Our target was avian S100 calcium binding protein A13: MAAAELTELELAIEKLVTTFLSHAGQEGRKGTLTASEFRDLVQLQLPNLMKDVPSLEEKMQELDVNKDEELKFSEYWRLMGELAKAIRREKAGKK

We started from this nanobody: DVQLQASGGGSVQAGGSLRLSCVASQNISIFPLMGWYRQVPGSQRERVALIHKEYTVYAGSVEGRFTISRDNAKNSIYLQMNNLKPEDSAVYYCRATKYDSYWGQGTQVTVSS

The site was mostly helical, with target Q26 and P47 in loops. The binder's CDR1 and CDR3 faced target E14, T18, S22, H23 and Q26. Its CDR2 covered target L44 and nearby D40, Q43, Q45 and P47, while framework R47 formed a salt bridge with that D40.

Every structure and outcome here was computed, and no affinity was measured. Each variant was compared with the parent sequence, meaning the best design so far. Mutations are always in the binder, and numbering is sequential along each chain, not an antibody scheme.

## Variant 1

We began with H52→T + Y99→R. In CDR2, H52 lay against target L44 and Q45, hydrogen-bonding to the latter. In CDR3, Y99 touched target E14 and T18, hydrogen-bonding to E14.

The pair was predicted to be strongly affinity-reducing, and no reliable pose emerged. Disturbing two hydrogen-bonding rings at once may have been too much.

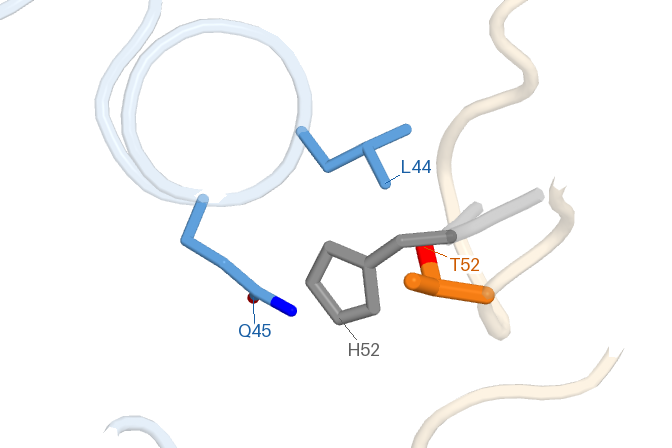
H52→T beside target L44 and Q45, with the old side chain gray, the new one orange and target residues blue. Dashes in these pictures mark polar contacts in a single prediction; a bond that most other predictions lack is treated as absent in the text.

## Variant 2

K98→G removed a CDR3 side chain that only grazed target T18.

The predicted effect on binding was a large reduction, with no trustworthy complex. So faint a contact hardly explained this, but glycine may have made the loop too flexible.

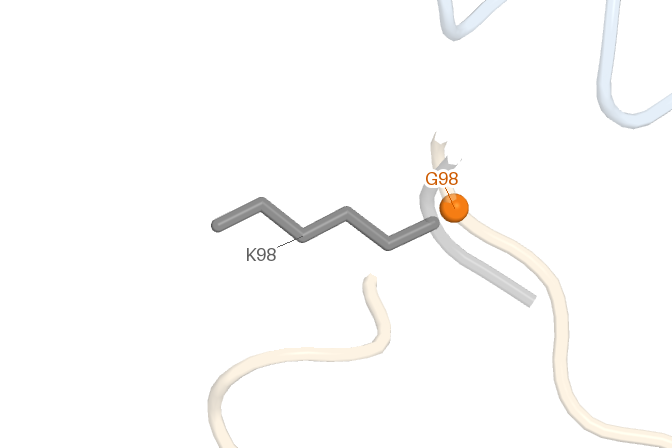
K98→G, with no target residue near enough to be drawn.

## Variant 3

Next came L33→I + V57→D + T97→D. L33, in CDR1, rested on target S22 and H23, V57 on target D40, Q43 and L44, and T97 on target S22.

Together they greatly weakened predicted binding, leaving the pose uncertain. An aspartate at 57 could have been repelled by target D40, though any of the three might have contributed.

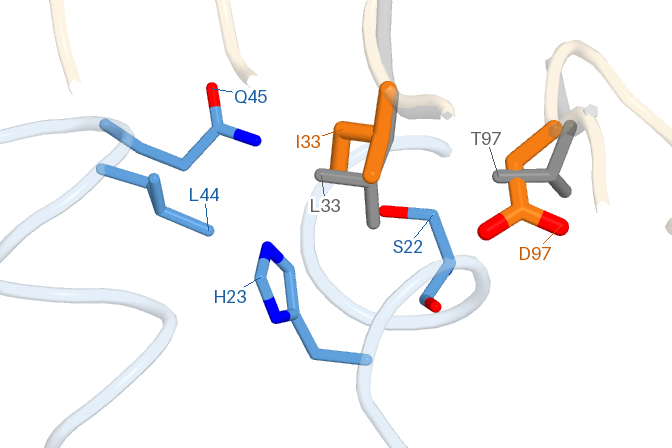
L33→I and T97→D, laid onto the parent's pose, with target S22, H23, L44 and Q45.

## Variant 4

Y55→R replaced a CDR2 ring that leaned on target L44 and P47.

This was predicted to be affinity-enhancing, and it became the parent sequence. Arginine kept both contacts, and binder Y37 now reached target Q26. Its long aliphatic stem probably stood in for the ring, though the contacts did not fully explain the gain.

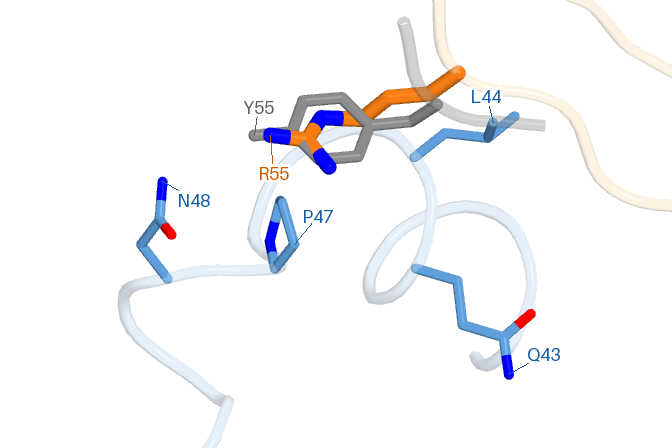
Y55→R with target Q43, L44, P47 and N48.

## Variant 5

Here we had P32→V + H52→S + V57→L. P32, in CDR1, had no lasting target contact. H52 met target L44 and Q45, and V57 met target D40, Q43 and L44.

The predicted effect on binding was roughly neutral, so the parent stayed. V32 reached target T18 and S22, and binder T97 hydrogen-bonded to the S22 backbone. However, S52 lost target Q45, L57 lost target L44, and Y99 no longer packed against target E14. Gains and losses may have cancelled.

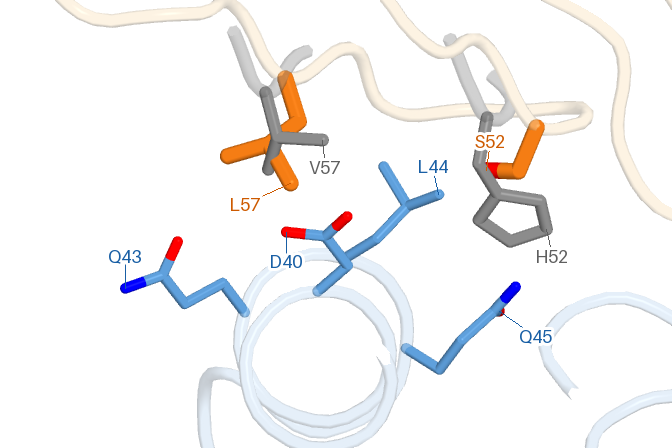
V57→L and H52→S with target D40, Q43, L44 and Q45.

## Variant 6

P32→V + H52→S again changed the non-contacting proline and the histidine bonded to target Q45, this time retaining V57.

The pair left predicted binding about as it was, and was not adopted. V32 touched target S22, while S52 only skimmed target L44 and Q45. The histidine's hydrogen bond seemed dispensable here, and comparison with variant 5 suggested that leucine at 57 had made little difference.

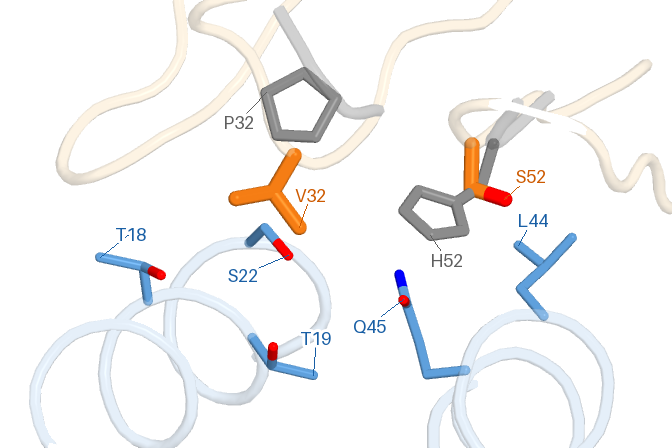
H52→S and P32→V with target T18, T19, S22, L44 and Q45.

## Variant 7

L33→N + H52→M + T56→W altered the leucine on target S22 and H23, the histidine on target L44 and Q45, and a CDR2 threonine that brushed that L44.

This variant was predicted to be severely affinity-reducing, and it could not be placed reliably. Lost hydrophobic packing at 33 and crowding in CDR2 were both plausible causes.

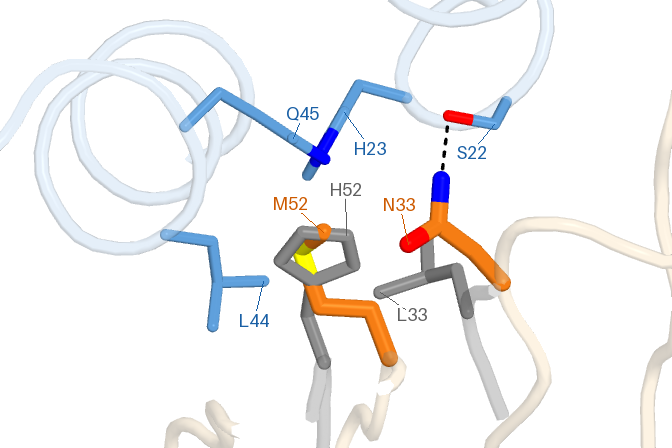
L33→N and H52→M with target S22, H23, L44 and Q45.

## Variant 8

L33→S + R55→G + T97→S shrank three side chains. L33 had covered target S22 and H23, R55 target L44 and P47, and T97 target S22.

The computed effect on binding was a steep reduction, without a dependable pose. Together, the mutations probably stripped too much packing surface from the three loops.

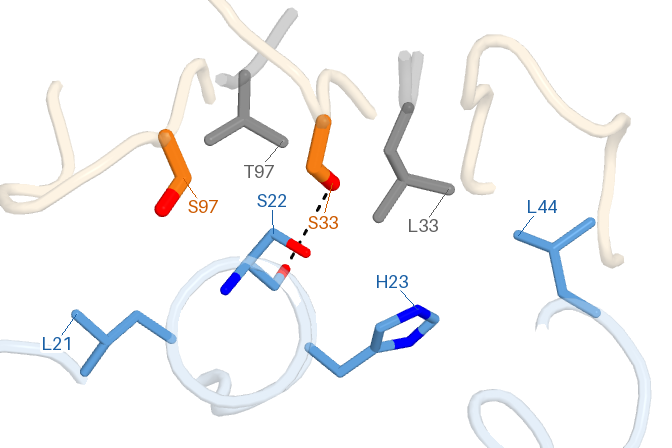
L33→S and T97→S with target L21, S22, H23 and L44.

## Variant 9

L33→V + V57→A shortened two hydrophobic residues, the first on target S22 and H23, the second on target D40, Q43 and L44.

These mutations weakened predicted binding. V33 kept both partners, but A57 retained only target L44. The backbone of binder T56 gained a hydrogen bond to target Q43, apparently too little to make up for the thinner packing.

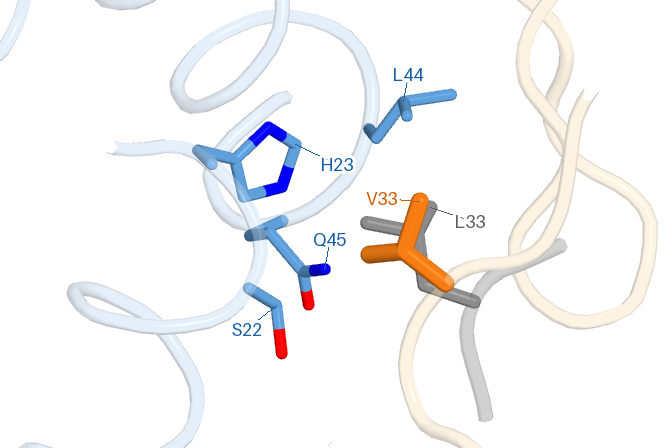
L33→V with target S22, H23, L44 and Q45.

## Variant 10

L50→E changed a CDR2 leucine that sat against target D40 and L44 in the parent.

The prediction classed it as strongly affinity-reducing and gave no credible pose. A carboxylate between an aspartate and a leucine would probably face both charge repulsion and the cost of shedding water.

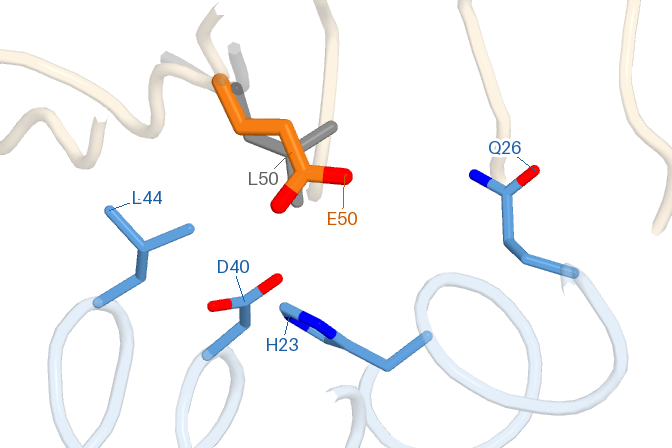
L50→E with target H23, Q26, D40 and L44.

## Variant 11

T97→L enlarged the CDR3 residue resting on target S22.

The predicted effect on binding was a reduction. Leucine still touched that serine, but binder R95 lost its hydrogen bond to the serine's backbone. The extra bulk may have held the loop away from the helix.

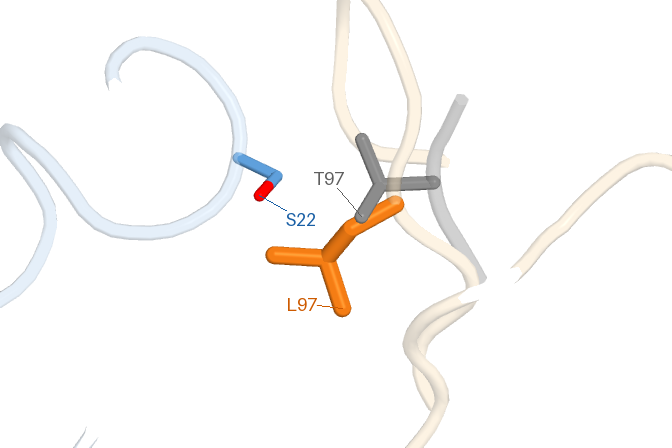
T97→L beside target S22.

## Variant 12

Then came H52→S + T97→A + S101→T. H52 contacted target L44 and Q45, T97 contacted target S22, and S101, in CDR3, just brushed target Q26.

The trio strengthened predicted binding and became the parent sequence. A97 kept its contact, while S52 and T101 touched their partners only lightly. Binder K98 now packed against target T18 and Y99 reached target L21, although Y37 left target Q26. Alanine may have let CDR3 settle closer, but no mutation here was tested alone.

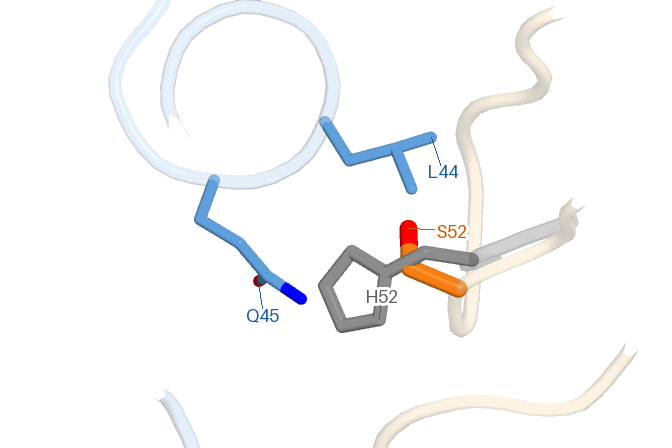
H52→S beside target L44 and Q45.

## Variant 13

L33→N, now on its own, put an amide where leucine had covered target S22 and H23.

It was predicted to be affinity-reducing. Yet N33 hydrogen-bonded to both residues, including the S22 backbone. Binder P32 also reached target S22, and R95 gained a hydrogen bond to target Q26. Such bonds partly just replace bonds to water, and they apparently did not repay the loss of leucine's fit.

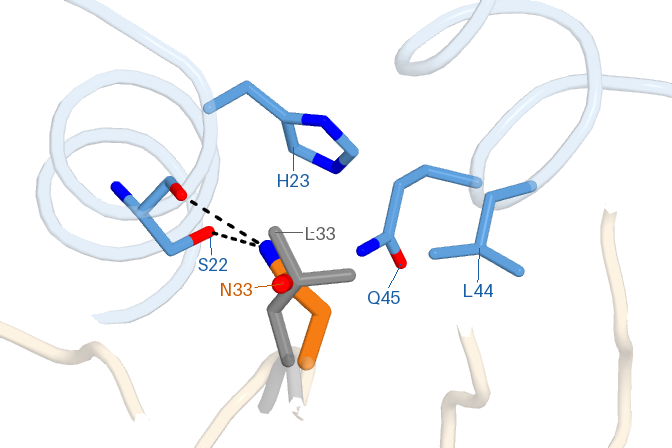
L33→N with target S22, H23, L44 and Q45.

## Variant 14

M34→L changed a CDR1 residue with no persistent target contact.

The modelled effect on binding was about neutral, and the parent was retained. Leucine made no steady contact either. This position usually points into the nanobody's core, where a similar hydrophobic residue could plausibly serve.

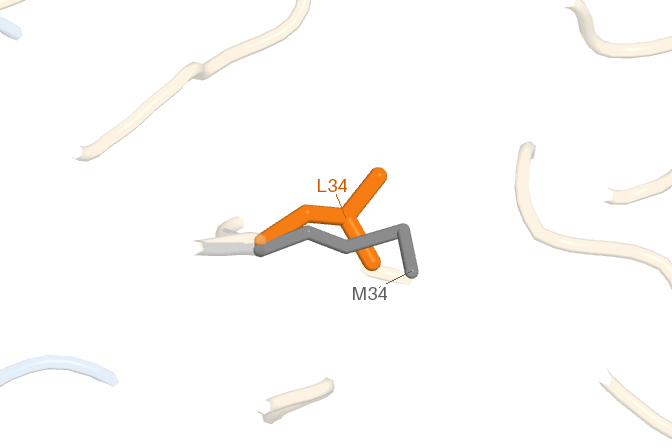
M34→L, with no target residue close enough to appear.

## Variant 15

S52→F placed an aromatic ring where serine had skimmed target L44 and Q45.

This weakened predicted binding. F52 packed against both residues, R55 hydrogen-bonded to the target L44 backbone, and R95 to target Q26, but K98 lost target T18. The contacts gave no clear explanation, though the large nonpolar ring may have shifted the binder at CDR3's expense.

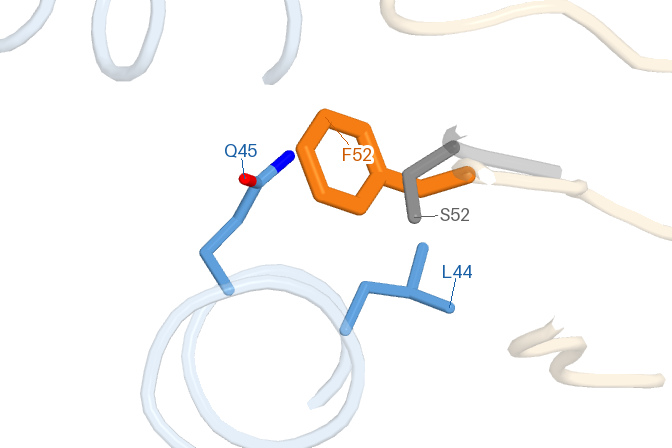
S52→F beside target L44 and Q45.

## Variant 16

T56→N + Y99→R changed the threonine grazing target L44 and the tyrosine that spanned target E14, T18 and L21, with a hydrogen bond to E14.

The pair was predicted to be affinity-reducing. N56 still only grazed its partner. R99 formed a salt bridge with target E14 but lost the ring's packing. That was probably a poor trade, consistent with variant 1, although Y99→R was never isolated.

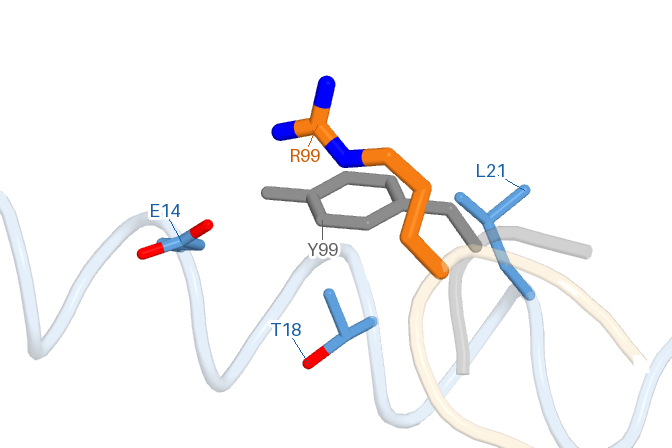
Y99→R with target E14, T18 and L21.

## Variant 17

In L33→Q + V57→M + R95→E, the leucine had rested on target S22 and H23, and the valine on target Q43 and L44. R95, in CDR3, had touched target Q26 and hydrogen-bonded to the target S22 backbone.

The predicted effect on binding was a large reduction, and no convincing pose remained. Glutamate could not donate arginine's hydrogen bond, and another polar residue at 33 may have compounded the damage.

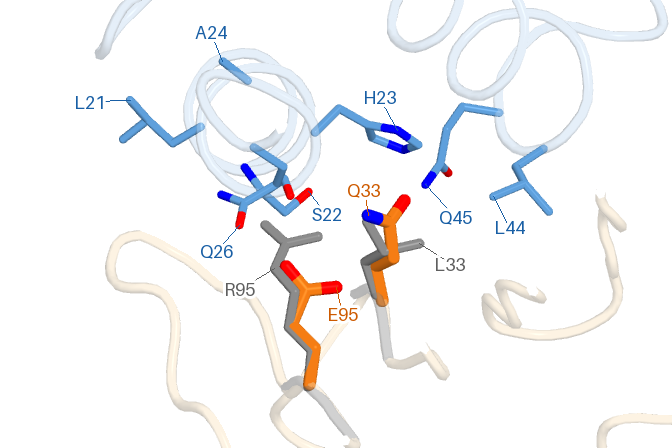
L33→Q and R95→E, laid onto the parent's pose, with target residues including S22, H23 and Q26.

## Variant 18

S52→N + V57→L lengthened two CDR2 residues. The serine had lightly touched target L44 and Q45, and the valine had rested on target Q43 and L44.

The pair strengthened predicted binding and was kept. N52 packed against target L44 and hydrogen-bonded to Q45, while L57 spanned target D40, Q43 and L44. R55 bonded to the target L44 backbone and R95 to target Q26, although Y99 lost target L21. The two mutations may have filled out the CDR2 surface without crowding it, but their shares could not be separated.

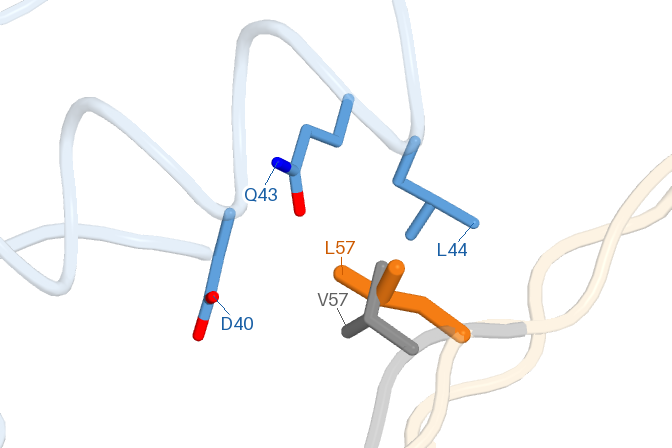
V57→L with target D40, Q43 and L44.

## What this target wanted

Variant 18 was the overall best: DVQLQASGGGSVQAGGSLRLSCVASQNISIFPLMGWYRQVPGSQRERVALINKERTLYAGSVEGRFTISRDNAKNSIYLQMNNLKPEDSAVYYCRAAKYDTYWGQGTQVTVSS

It carried H52→N + Y55→R + V57→L + T97→A + S101→T. Its interface was confidently modelled, and its predicted binding far exceeded that of the start.

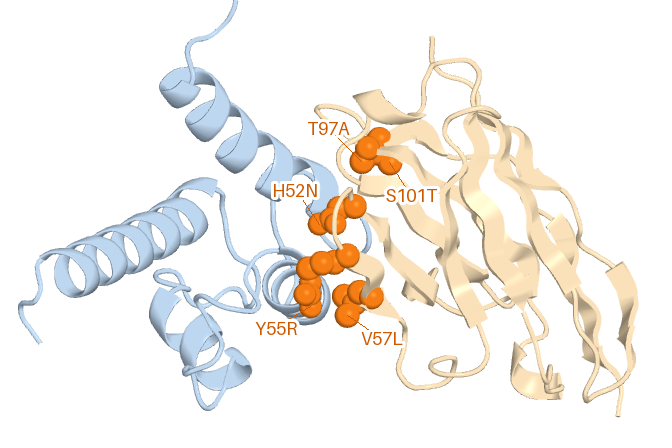
The whole final complex, with the target pale blue, the binder pale orange and side chains that differ from the start as orange spheres.

Around target L44, the predictions favored binder leucine at 50, valine or leucine at 57, and arginine over tyrosine at 55. Position 52 suited a compact polar residue, with asparagine able to reach target Q45. Binder R47 supplied a salt bridge to target D40, though it was never varied.

Around target S22, they favored binder L33, since every variant replacing it fared worse, and a small residue at 97, alanine in the best design. R95 donated hydrogen bonds to the target S22 backbone and Q26, and T101 also bonded to that glutamine. K98 and the Y99 ring covered target T18, with the tyrosine bonding to target E14.

The predictions argued against acidic residues near target D40, glycine at 98, phenylalanine at 52 and leucine at 97. They also discouraged giving up close packing at 33 or 99 for a new hydrogen bond or salt bridge.